Designing a minibinder against the UV-damaged DNA-binding protein rad7

A phenylalanine in a loop, just ahead of a short strand, is the most distinctive residue of this site on the UV-damaged DNA-binding protein rad7, from an unclassified Coemansia. All structures and effects on binding described here come from computer prediction, not from laboratory measurement.

The target sequence, possibly a single domain of the protein: MAAFFARRNGFTRVDLGRCYMLTDNAVQELVRHSGATLRHLSLNSVDDSLTQNGLLALAGQMFEQCVGGKEPRLAEQTLGCVGLEVLDVSWVRSTTDNVLETVVSQCKRLASISVYGCGSVSAFAPVRPGLKYVGRECDTL

The starting binder, 81 residues long: MEDIAEKLVEILKERGVEVEAEKSDDVIRLKGKNGLYIILRRNDRSLTLEFFPEDNSEILADILRFLGENSDSSEYLRLPR

Structure prediction before any mutation:
């Protein structure tokens, strides 16, 4: 049972959909200890507090938290959420086609991404057999 | 999940947050006087976390770090087979 080598003691389903003050660091910590086990993640309505760098943590890119005028630096690269199957980033305004390109590329098991209210996600968002977008504006009629 | 609930209350207290813990067989609920509400649920093949902070999202990072650091040795954090 080769799949049994995955970490067994981590969250498989996390719903943070009312955490409107969720920070990039919180997502990074979630990925550090549960990335190998996470299959379902909802960040629905985590509005303006989560930036693209927090979303990139799902692909294992851990940006340094910087205060003042310093630009964030990539501090660590991990495997990310390699088993993630369902992602809900509806109303997370920092979600863009470019961020999704990185996340979809690393999270190879992703099958469904909900993007209601993500105005920066277009018809050019990454495509892959078996991946569907739910709530993408360009897909409605 | 009893020992986890007590430790979570201690972690929150160290951050200056007072919460009341409500526990059942598979659910821990932590509610503070200012609307902080955390739900930790365990079921057959998953452990889920719902977190509703109003002004202190770094609490989530502390909780996740604690749970991750204790996951290897805690029967309460292991996924059922």
């Amino acid at each position: 049972m080769a799949a049994f080598f995955a970490r067994r003691n981590g969250f498989t389903r996390v719903d943070l959909g009312r955490c409107y003050m969720l920070t990039d660091n919180a997502v990074q910590e979630l990925v550090r200890h549960s990335g190998a086990t996470l299959r379902h993640l909802s960040l629905n309505s985590v509005d303006d507090s989560l930036t693209q760098n927090g979303l990139l943590a799902l692909a294992g890119q851990m940006f340094e938290q910087c205060v003042g005028g310093k630009e964030p630096r990539l501090a660590e690269q991990t495997l990310g959420c390699v088993g993630l199957e369902v992602l809900d980033v509806s109303w997370v305004r920092s979600t863009t086609d470019n961020v999704l390109e990185t996340v979809v590329s690393q999270c190879k098991r992703l099958a469904s991404i909900s993007v209601y209210g993500c105005g920066s996600v277009s018809a050019f968002a990454p495509v892959r057999p078996g991946l569907k977008y739910v709530g993408r504006e360009c897909d409605t009629l | 999940m009893e020992d986890i609930a007590e430790k979570l209350v201690e972690i929150l207290k160290e951050r200056g947050v007072e919460v009341e813990a409500e526990k059942s067989d598979d659910v821990i609920r932590l509610k503070g006087k200012n609307g902080l509400y955390i739900i930790l649920r365990r079921n057959d093949r998953s452990l889920t976390l719902e977190f509703f902070p109003e002004d202190n999202s770094e609490i989530l990072a502390d909780i996740l770090r604690f749970l991750g650091e204790n996951s290897d040795s805690s029967e309460y954090l292991r996924l059922p087979r």

At the start, the binder's fourth strand lies against the target strand Arg13 to Asp15, and its second helix meets the target helix bearing Ala26, Glu29 and Leu30. Binder leucines gather around the target's phenylalanine, Phe11. Each mutant is made from and compared with the reference, the best design so far. Residues numbered 40 and above are the binder's, and lower ones are the target's unless stated otherwise.

1. Is the mutant with Phe52Trp, Ser57Val and Leu60Tyr expected to keep, gain or lose binding? Result: it is expected to gain binding, and it becomes the reference. On the fourth strand, Trp52 lies against target Arg18 and Tyr20, where phenylalanine made only glancing contact. In the following loop, Val57 gives up serine's hydrogen bond to the Met21 backbone but touches Met21 and Thr23. On the helix, Tyr60 keeps Leu22 and trades Leu16 and Ala26 for Cys19 and Met21. The binder also shifts. Larger aromatics may cover this target loop better, though no replacement can be credited alone.

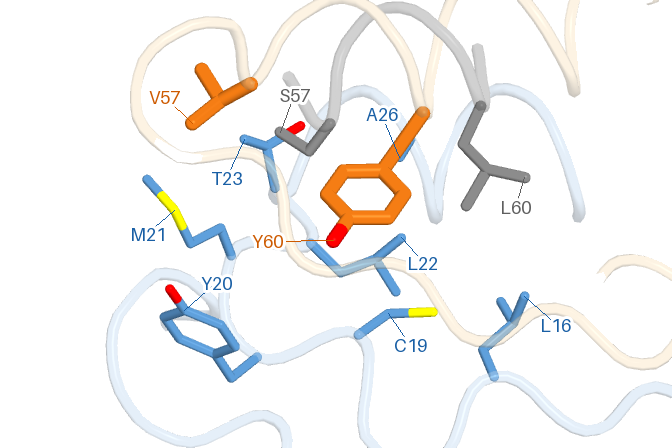
Leu60Tyr and Ser57Val, with old side chains in gray, new ones in orange and target residues, including Cys19, Met21 and Thr23, in blue. Each close-up shows one of several predicted models, with close polar atoms joined by dashes; the text goes by what most predictions agree on, which may be fewer bonds.

2. Are Leu47Val and Leu64Ile together expected to enhance or reduce affinity? Result: they are expected to reduce it greatly. In the reference, strand residue Leu47 touches target Phe11 and Val14, and helix residue Leu64 touches Ala26. The mutant cannot be placed reliably on the target. Both new side chains branch close to the backbone, so shape may matter as well as hydrophobicity.

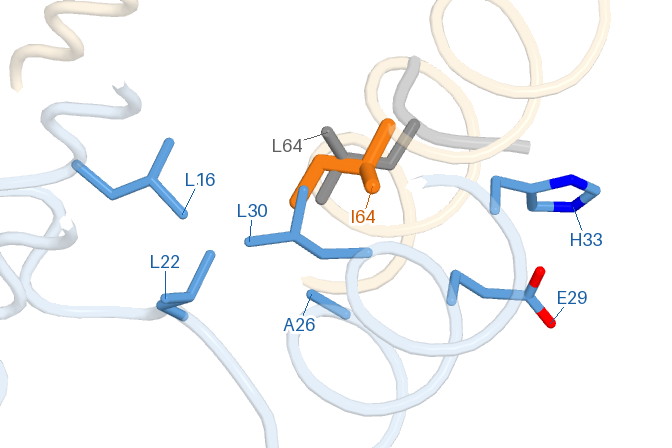
Leu64Ile, with target Ala26, Leu30 and His33.

3. Is Ser71Leu bad news for predicted binding? Result: no, it is very good news, and this mutant becomes the reference. Serine, on the second helix, only grazes target Asn9, whereas leucine reaches Phe11 and His33. A larger nonpolar side chain probably fills space beside these rings that serine leaves empty.

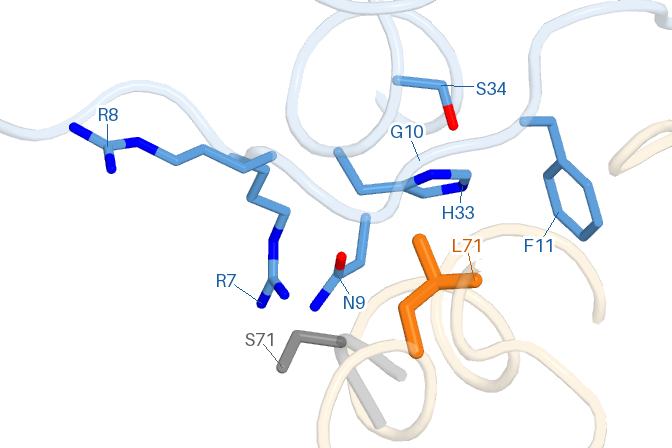
Ser71Leu, with target Asn9, Phe11 and His33.

4. Would Leu40Ile with Phe51Ile hurt the binder's modelled grip? Result: no, it would improve it, and both replacements enter the reference. Phe51 only skims the target loop, while Ile51 sits against Leu16 and Cys19 and makes a backbone hydrogen bond with Asp15. On the third strand, Ile40 largely gives up leucine's contact with Phe11. The binder shifts, and the Leu47 backbone now pairs with Thr12. Isoleucine suits strands, so better pairing is a plausible cause, but the two effects are not separated.

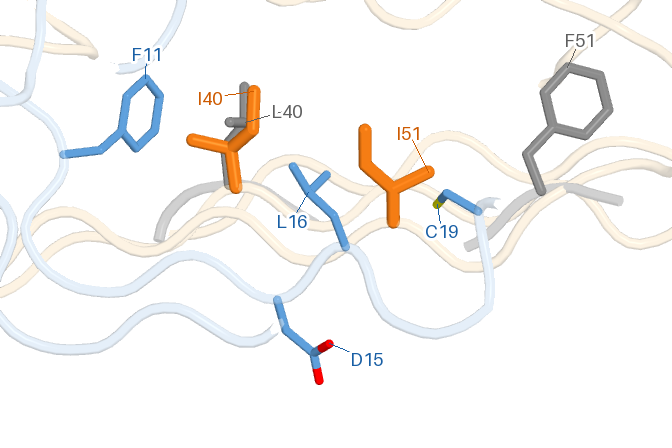
Phe51Ile and Leu40Ile, with target Phe11, Asp15, Leu16 and Cys19 and the old binder overlaid on the new pose.

5. Should we expect Glu58Met with Leu77Tyr to keep, gain or lose binding? Result: a loss is predicted. Both positions lie in binder loops. Met58 keeps glutamate's contact with target Met21 but not Thr23. Tyr77 leans on Arg8 and gives up a backbone hydrogen bond to Asn9, while Leu64 and Leu71 lose their contacts with His33. These losses may outweigh the new packing.

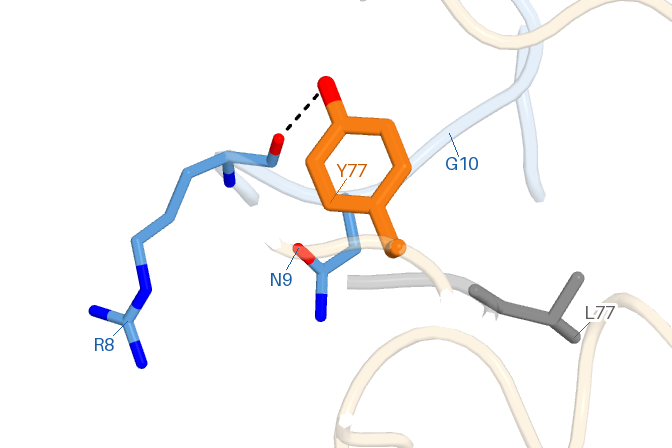
Leu77Tyr, with target Arg8, Asn9 and Gly10.

6. Is Leu47Arg expected to enhance or reduce affinity? Result: it is expected to reduce it. Arginine preserves the strand pairing and the contact with target Phe11, and it trades Gly10 for a hydrogen bond to the Asn9 backbone. However, binder Leu71 and Leu77 lose their backbone bonds to Asn9. A long, charged side chain seems to disturb its neighbours here.

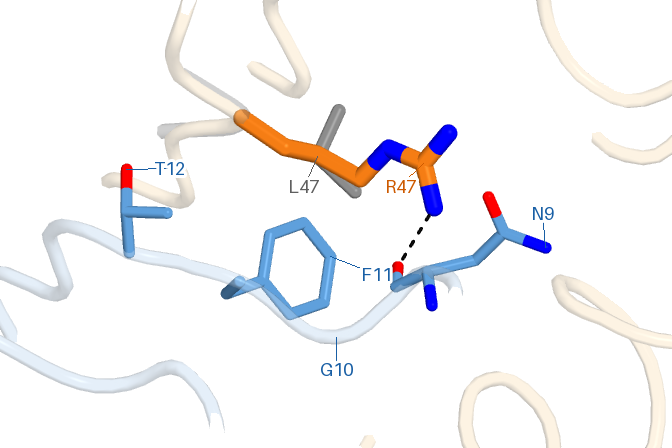
Leu47Arg, with target Asn9, Gly10, Phe11 and Thr12.

7. Are Trp52Ala and Pro53Val bad news for binding? Result: yes, the prediction is worse. By now Trp52 only brushes target Arg18, while Pro53, just past the strand, rests on Arg18 and Cys19. Both new residues merely graze Cys19. The binder shifts, bringing its own Ile4 and Ile28 against target Phe5 and Phe4, which apparently does not make up for the lost loop contacts.

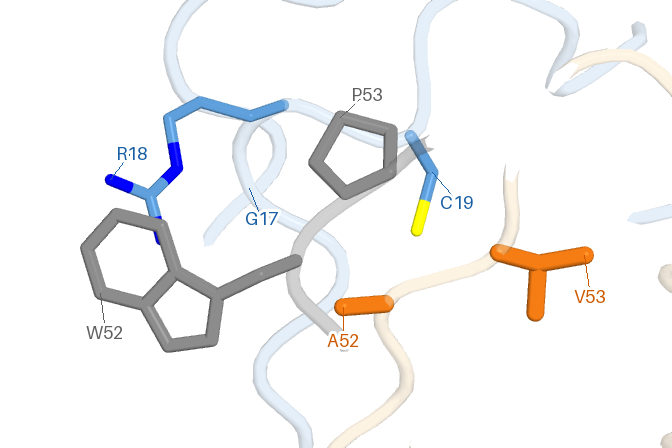
Pro53Val and Trp52Ala, with target Gly17, Arg18 and Cys19.

8. Would Val57Pro hurt the binder's grip? Result: yes, it is predicted to weaken it. Proline meets target Met21 more fully than valine now does, but the binder moves, Glu58 loses Met21 and Leu47 loses Gly10. Proline's constrained backbone may reshape the binder loop.

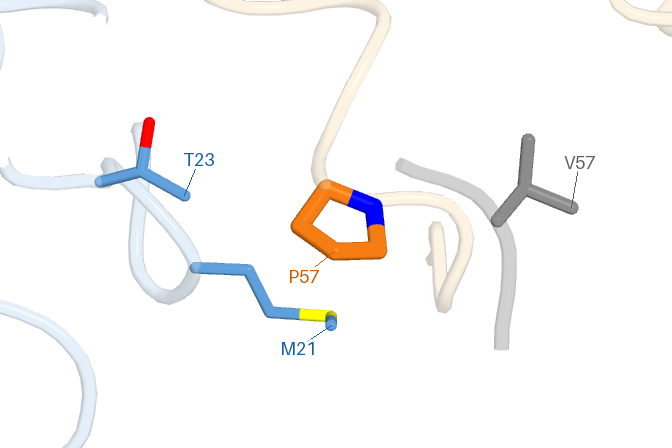
Val57Pro, with target Met21 and Thr23 and the old binder overlaid on the new pose.

9. Is the mutant with Pro53Val, Val57Ala and Ala61Val likely to keep, gain or lose binding? Result: a large loss is predicted. Ala57 gains contact with target Met21, and helix residue Val61 adds Asn25 to Ala26. Val53, though, has no lasting contact where proline met Arg18 and Cys19. Pro53Val also appears in mutant 7, which makes it a suspect, but neither mutant isolates it.

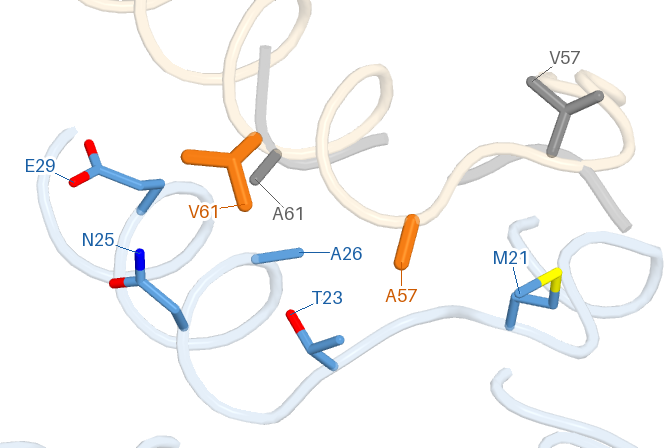
Ala61Val and Val57Ala, with target Met21, Asn25 and Ala26.

10. Should Glu50Met, Leu71Phe and Leu79Phe together enhance or reduce affinity? Result: they are expected to reduce it sharply. Removing Glu50 from beside the negative target Asp15 looks sensible, yet no dependable complex emerges. Phenylalanine may be too bulky where Leu71 fits among Gly10, Phe11 and His33, or may disturb the Leu79 backbone bond to Asn9. Any of the replacements could be responsible.

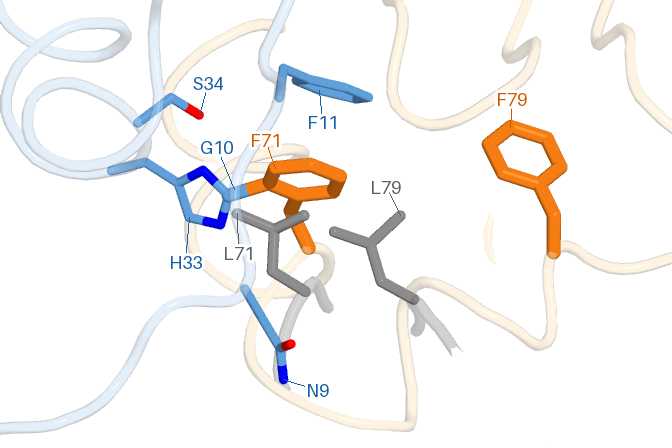
Leu71Phe and Leu79Phe, with target Asn9, Phe11 and His33.

11. Is Arg65Phe bad news for predicted binding? Result: yes, very bad news. Arg65, on the binder helix, lies against target Glu29 and forms a salt bridge with it. With phenylalanine, the binder's position becomes uncertain. A neutral ring cannot pair with a carboxylate, which suggests that the charge matters.

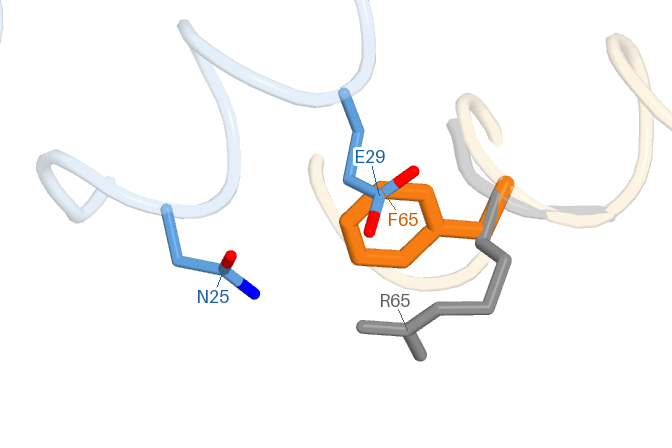
Arg65Phe overlaid on the reference pose, with target Asn25 and Glu29.

12. Would Leu49Lys hurt the modelled grip? Result: yes, severely. Leu49 touches target Phe11 and Val14 while its backbone pairs with Arg13 and Asp15. The lysine mutant finds no convincing placement, probably because burying a charge in this nonpolar spot is costly.

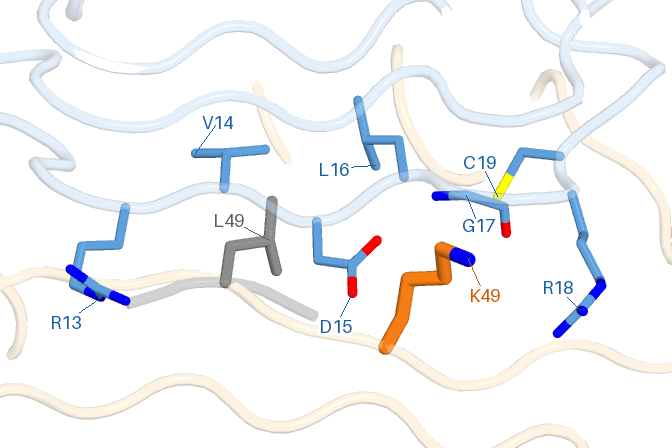
Leu49Lys overlaid on the reference pose, with target Arg13, Val14 and Asp15.

13. Is Leu47Phe expected to keep, gain or lose binding? Result: it is expected to lose a great deal. Leucine fits against target Gly10 and Phe11, whereas phenylalanine yields no trustworthy arrangement. The ring is hydrophobic too, so its bulk or flat shape is the likelier problem.

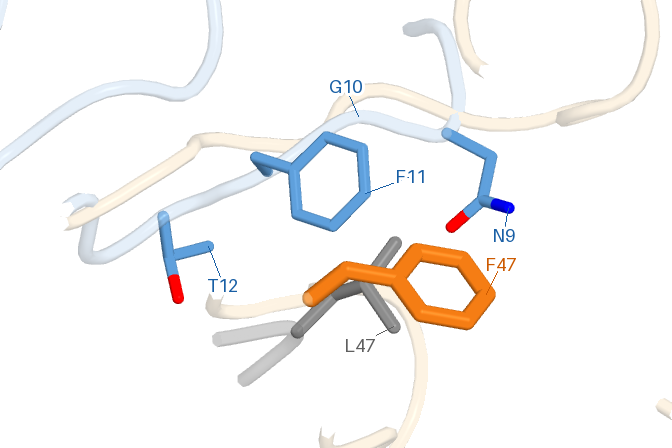
Leu47Phe overlaid on the reference pose, with target Gly10, Phe11 and Thr12.

14. Should Leu47Asn enhance or reduce affinity? Result: a large reduction is predicted. Asparagine keeps the strand pairing and the Phe11 contact, and it adds hydrogen bonds to the target backbone at Asn9 and Gly10. Meanwhile, binder Leu71 loses His33 and Leu79 loses Asn9. The new polar bonds seem a poor substitute for leucine's nonpolar fit.

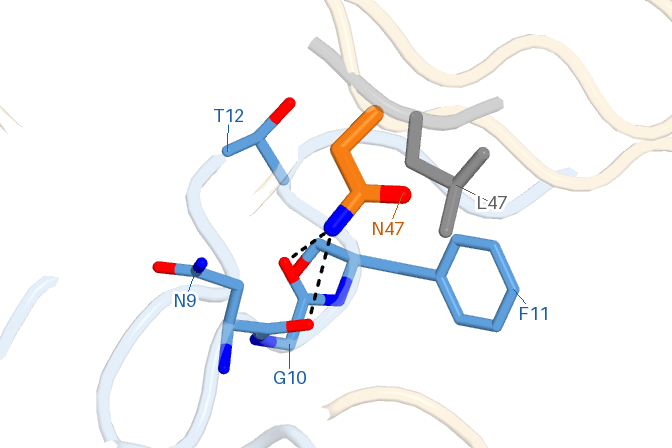
Leu47Asn, with target Asn9, Gly10 and Phe11.

15. Is Leu47Arg combined with Trp52Ala bad news for binding? Result: yes, the prediction is far worse. Arg47 again touches target Asn9 and Phe11, now without its hydrogen bond to Asn9, and binder Leu71, Leu77 and Leu79 lose theirs too. Ala52 grazes Cys19 where tryptophan grazed Arg18. The drop exceeds that of Leu47Arg alone, suggesting a role for Trp52 that its slight contact does not explain.

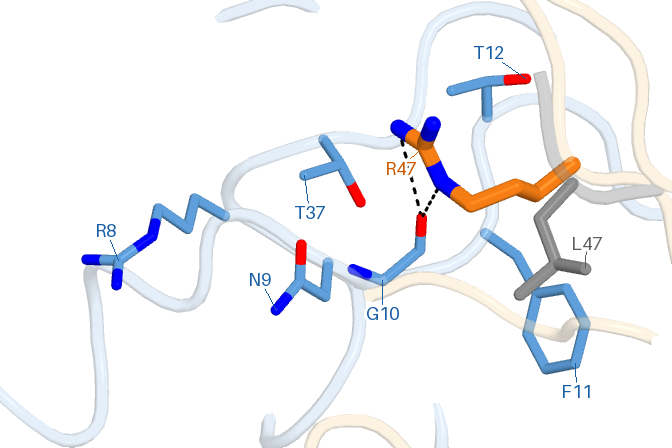
Leu47Arg, with target Arg8, Asn9 and Phe11.

16. Would Glu58Met alone hurt the binder's grip? Result: yes, it is predicted to weaken it greatly. Glutamate lies against target Met21 and Thr23, and with methionine the binder has no reliable position. The contacts do not explain why this is worse than mutant 5, which includes the same replacement.

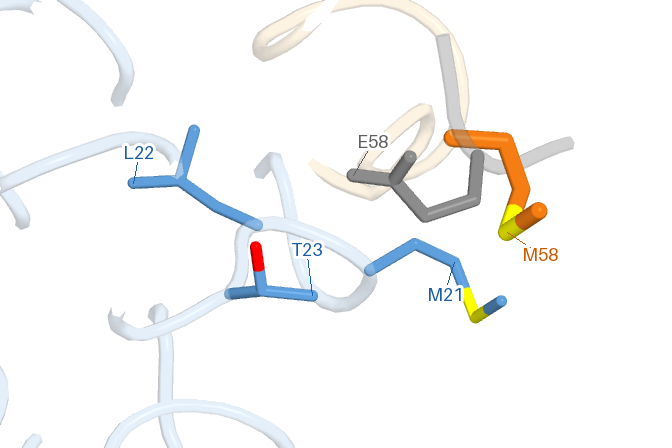
Glu58Met overlaid on the reference pose, with target Met21, Leu22 and Thr23.

17. Is the mutant with Arg45Met, Ser46Arg and Leu71Lys likely to keep, gain or lose binding? Result: a heavy loss is predicted. Positions 45 and 46, where the fourth strand begins, scarcely reach target Thr12 in the reference. The binder shifts, and Met45 takes over the backbone pairing with Thr12 from Leu47. Arg46 brings its positive charge close to Arg13, and Lys71 bonds to the His33 backbone but loses Phe11. Repulsion and lost nonpolar contact may both contribute.

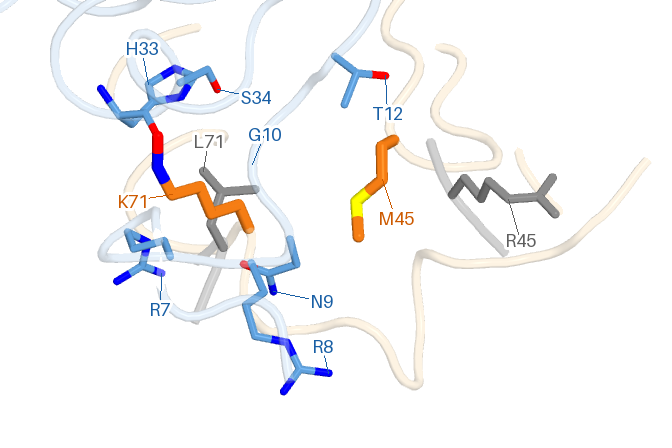
Leu71Lys and Arg45Met, with target Gly10, Thr12 and His33.

18. Is Ser46Glu expected to enhance or reduce affinity? Result: it is expected to do neither, and the reference stands. Where serine only brushes target Thr12, glutamate lies against Arg13 and forms a salt bridge with Arg39. The cost of taking these charges away from water may cancel their attraction.

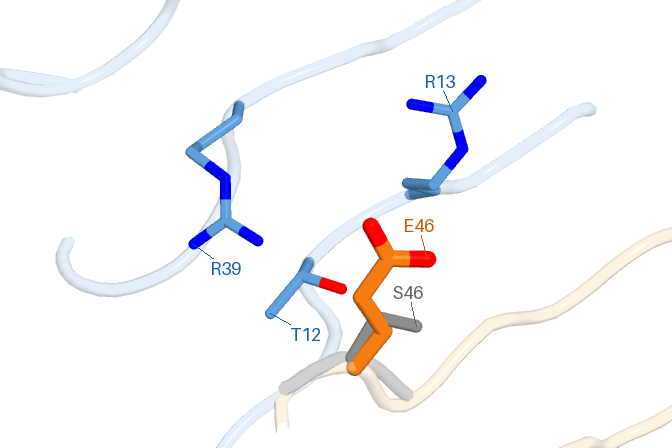
Ser46Glu, with target Thr12, Arg13 and Arg39.

The best design is mutant 4, which carries Leu40Ile, Phe51Ile, Phe52Trp, Ser57Val, Leu60Tyr and Ser71Leu. Its predicted binding is far better than that of the starting binder, and its interface is modelled with confidence.

Its sequence: MEDIAEKLVEILKERGVEVEAEKSDDVIRLKGKNGLYIIIRRNDRSLTLEIWPEDNVEIYADILRFLGENLDSSEYLRLPR

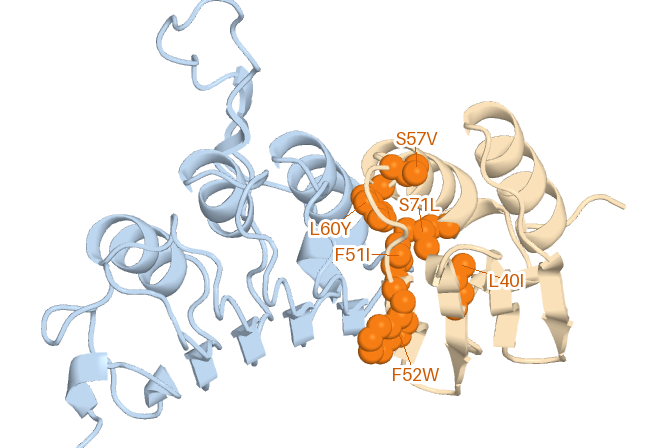
The whole final complex, with the target in pale blue, the binder in pale orange and side chains that differ from the start as orange spheres.

For this target, the predictions favor a binder strand whose positions 47, 49 and 51 pair with the target backbone from Thr12 to Asp15, together with leucines at 47, 49, 67 and 71 around target Phe11. Leucine at 71 is the clearest single gain, and every mutant that replaces it at 47 fares worse. Against the target helix, they favor Leu64 beside Ala26 and Leu30, and a positive Arg65 opposite Glu29. Along the target loop from Leu16 to Thr23, they favor aliphatic Ile51 and Val57, aromatic Trp52 and Tyr60, and keeping Pro53 and Glu58, though much of that evidence comes from combined replacements.

The predictions disfavor charged, polar or aromatic side chains at binder position 47, lysine at 49, proline at 57, methionine at 58 and phenylalanine at 65. Less certainly, they disfavor lysine or phenylalanine at 71. They also suggest judging a new hydrogen bond or salt bridge by what it displaces, since an added contact need not improve predicted binding.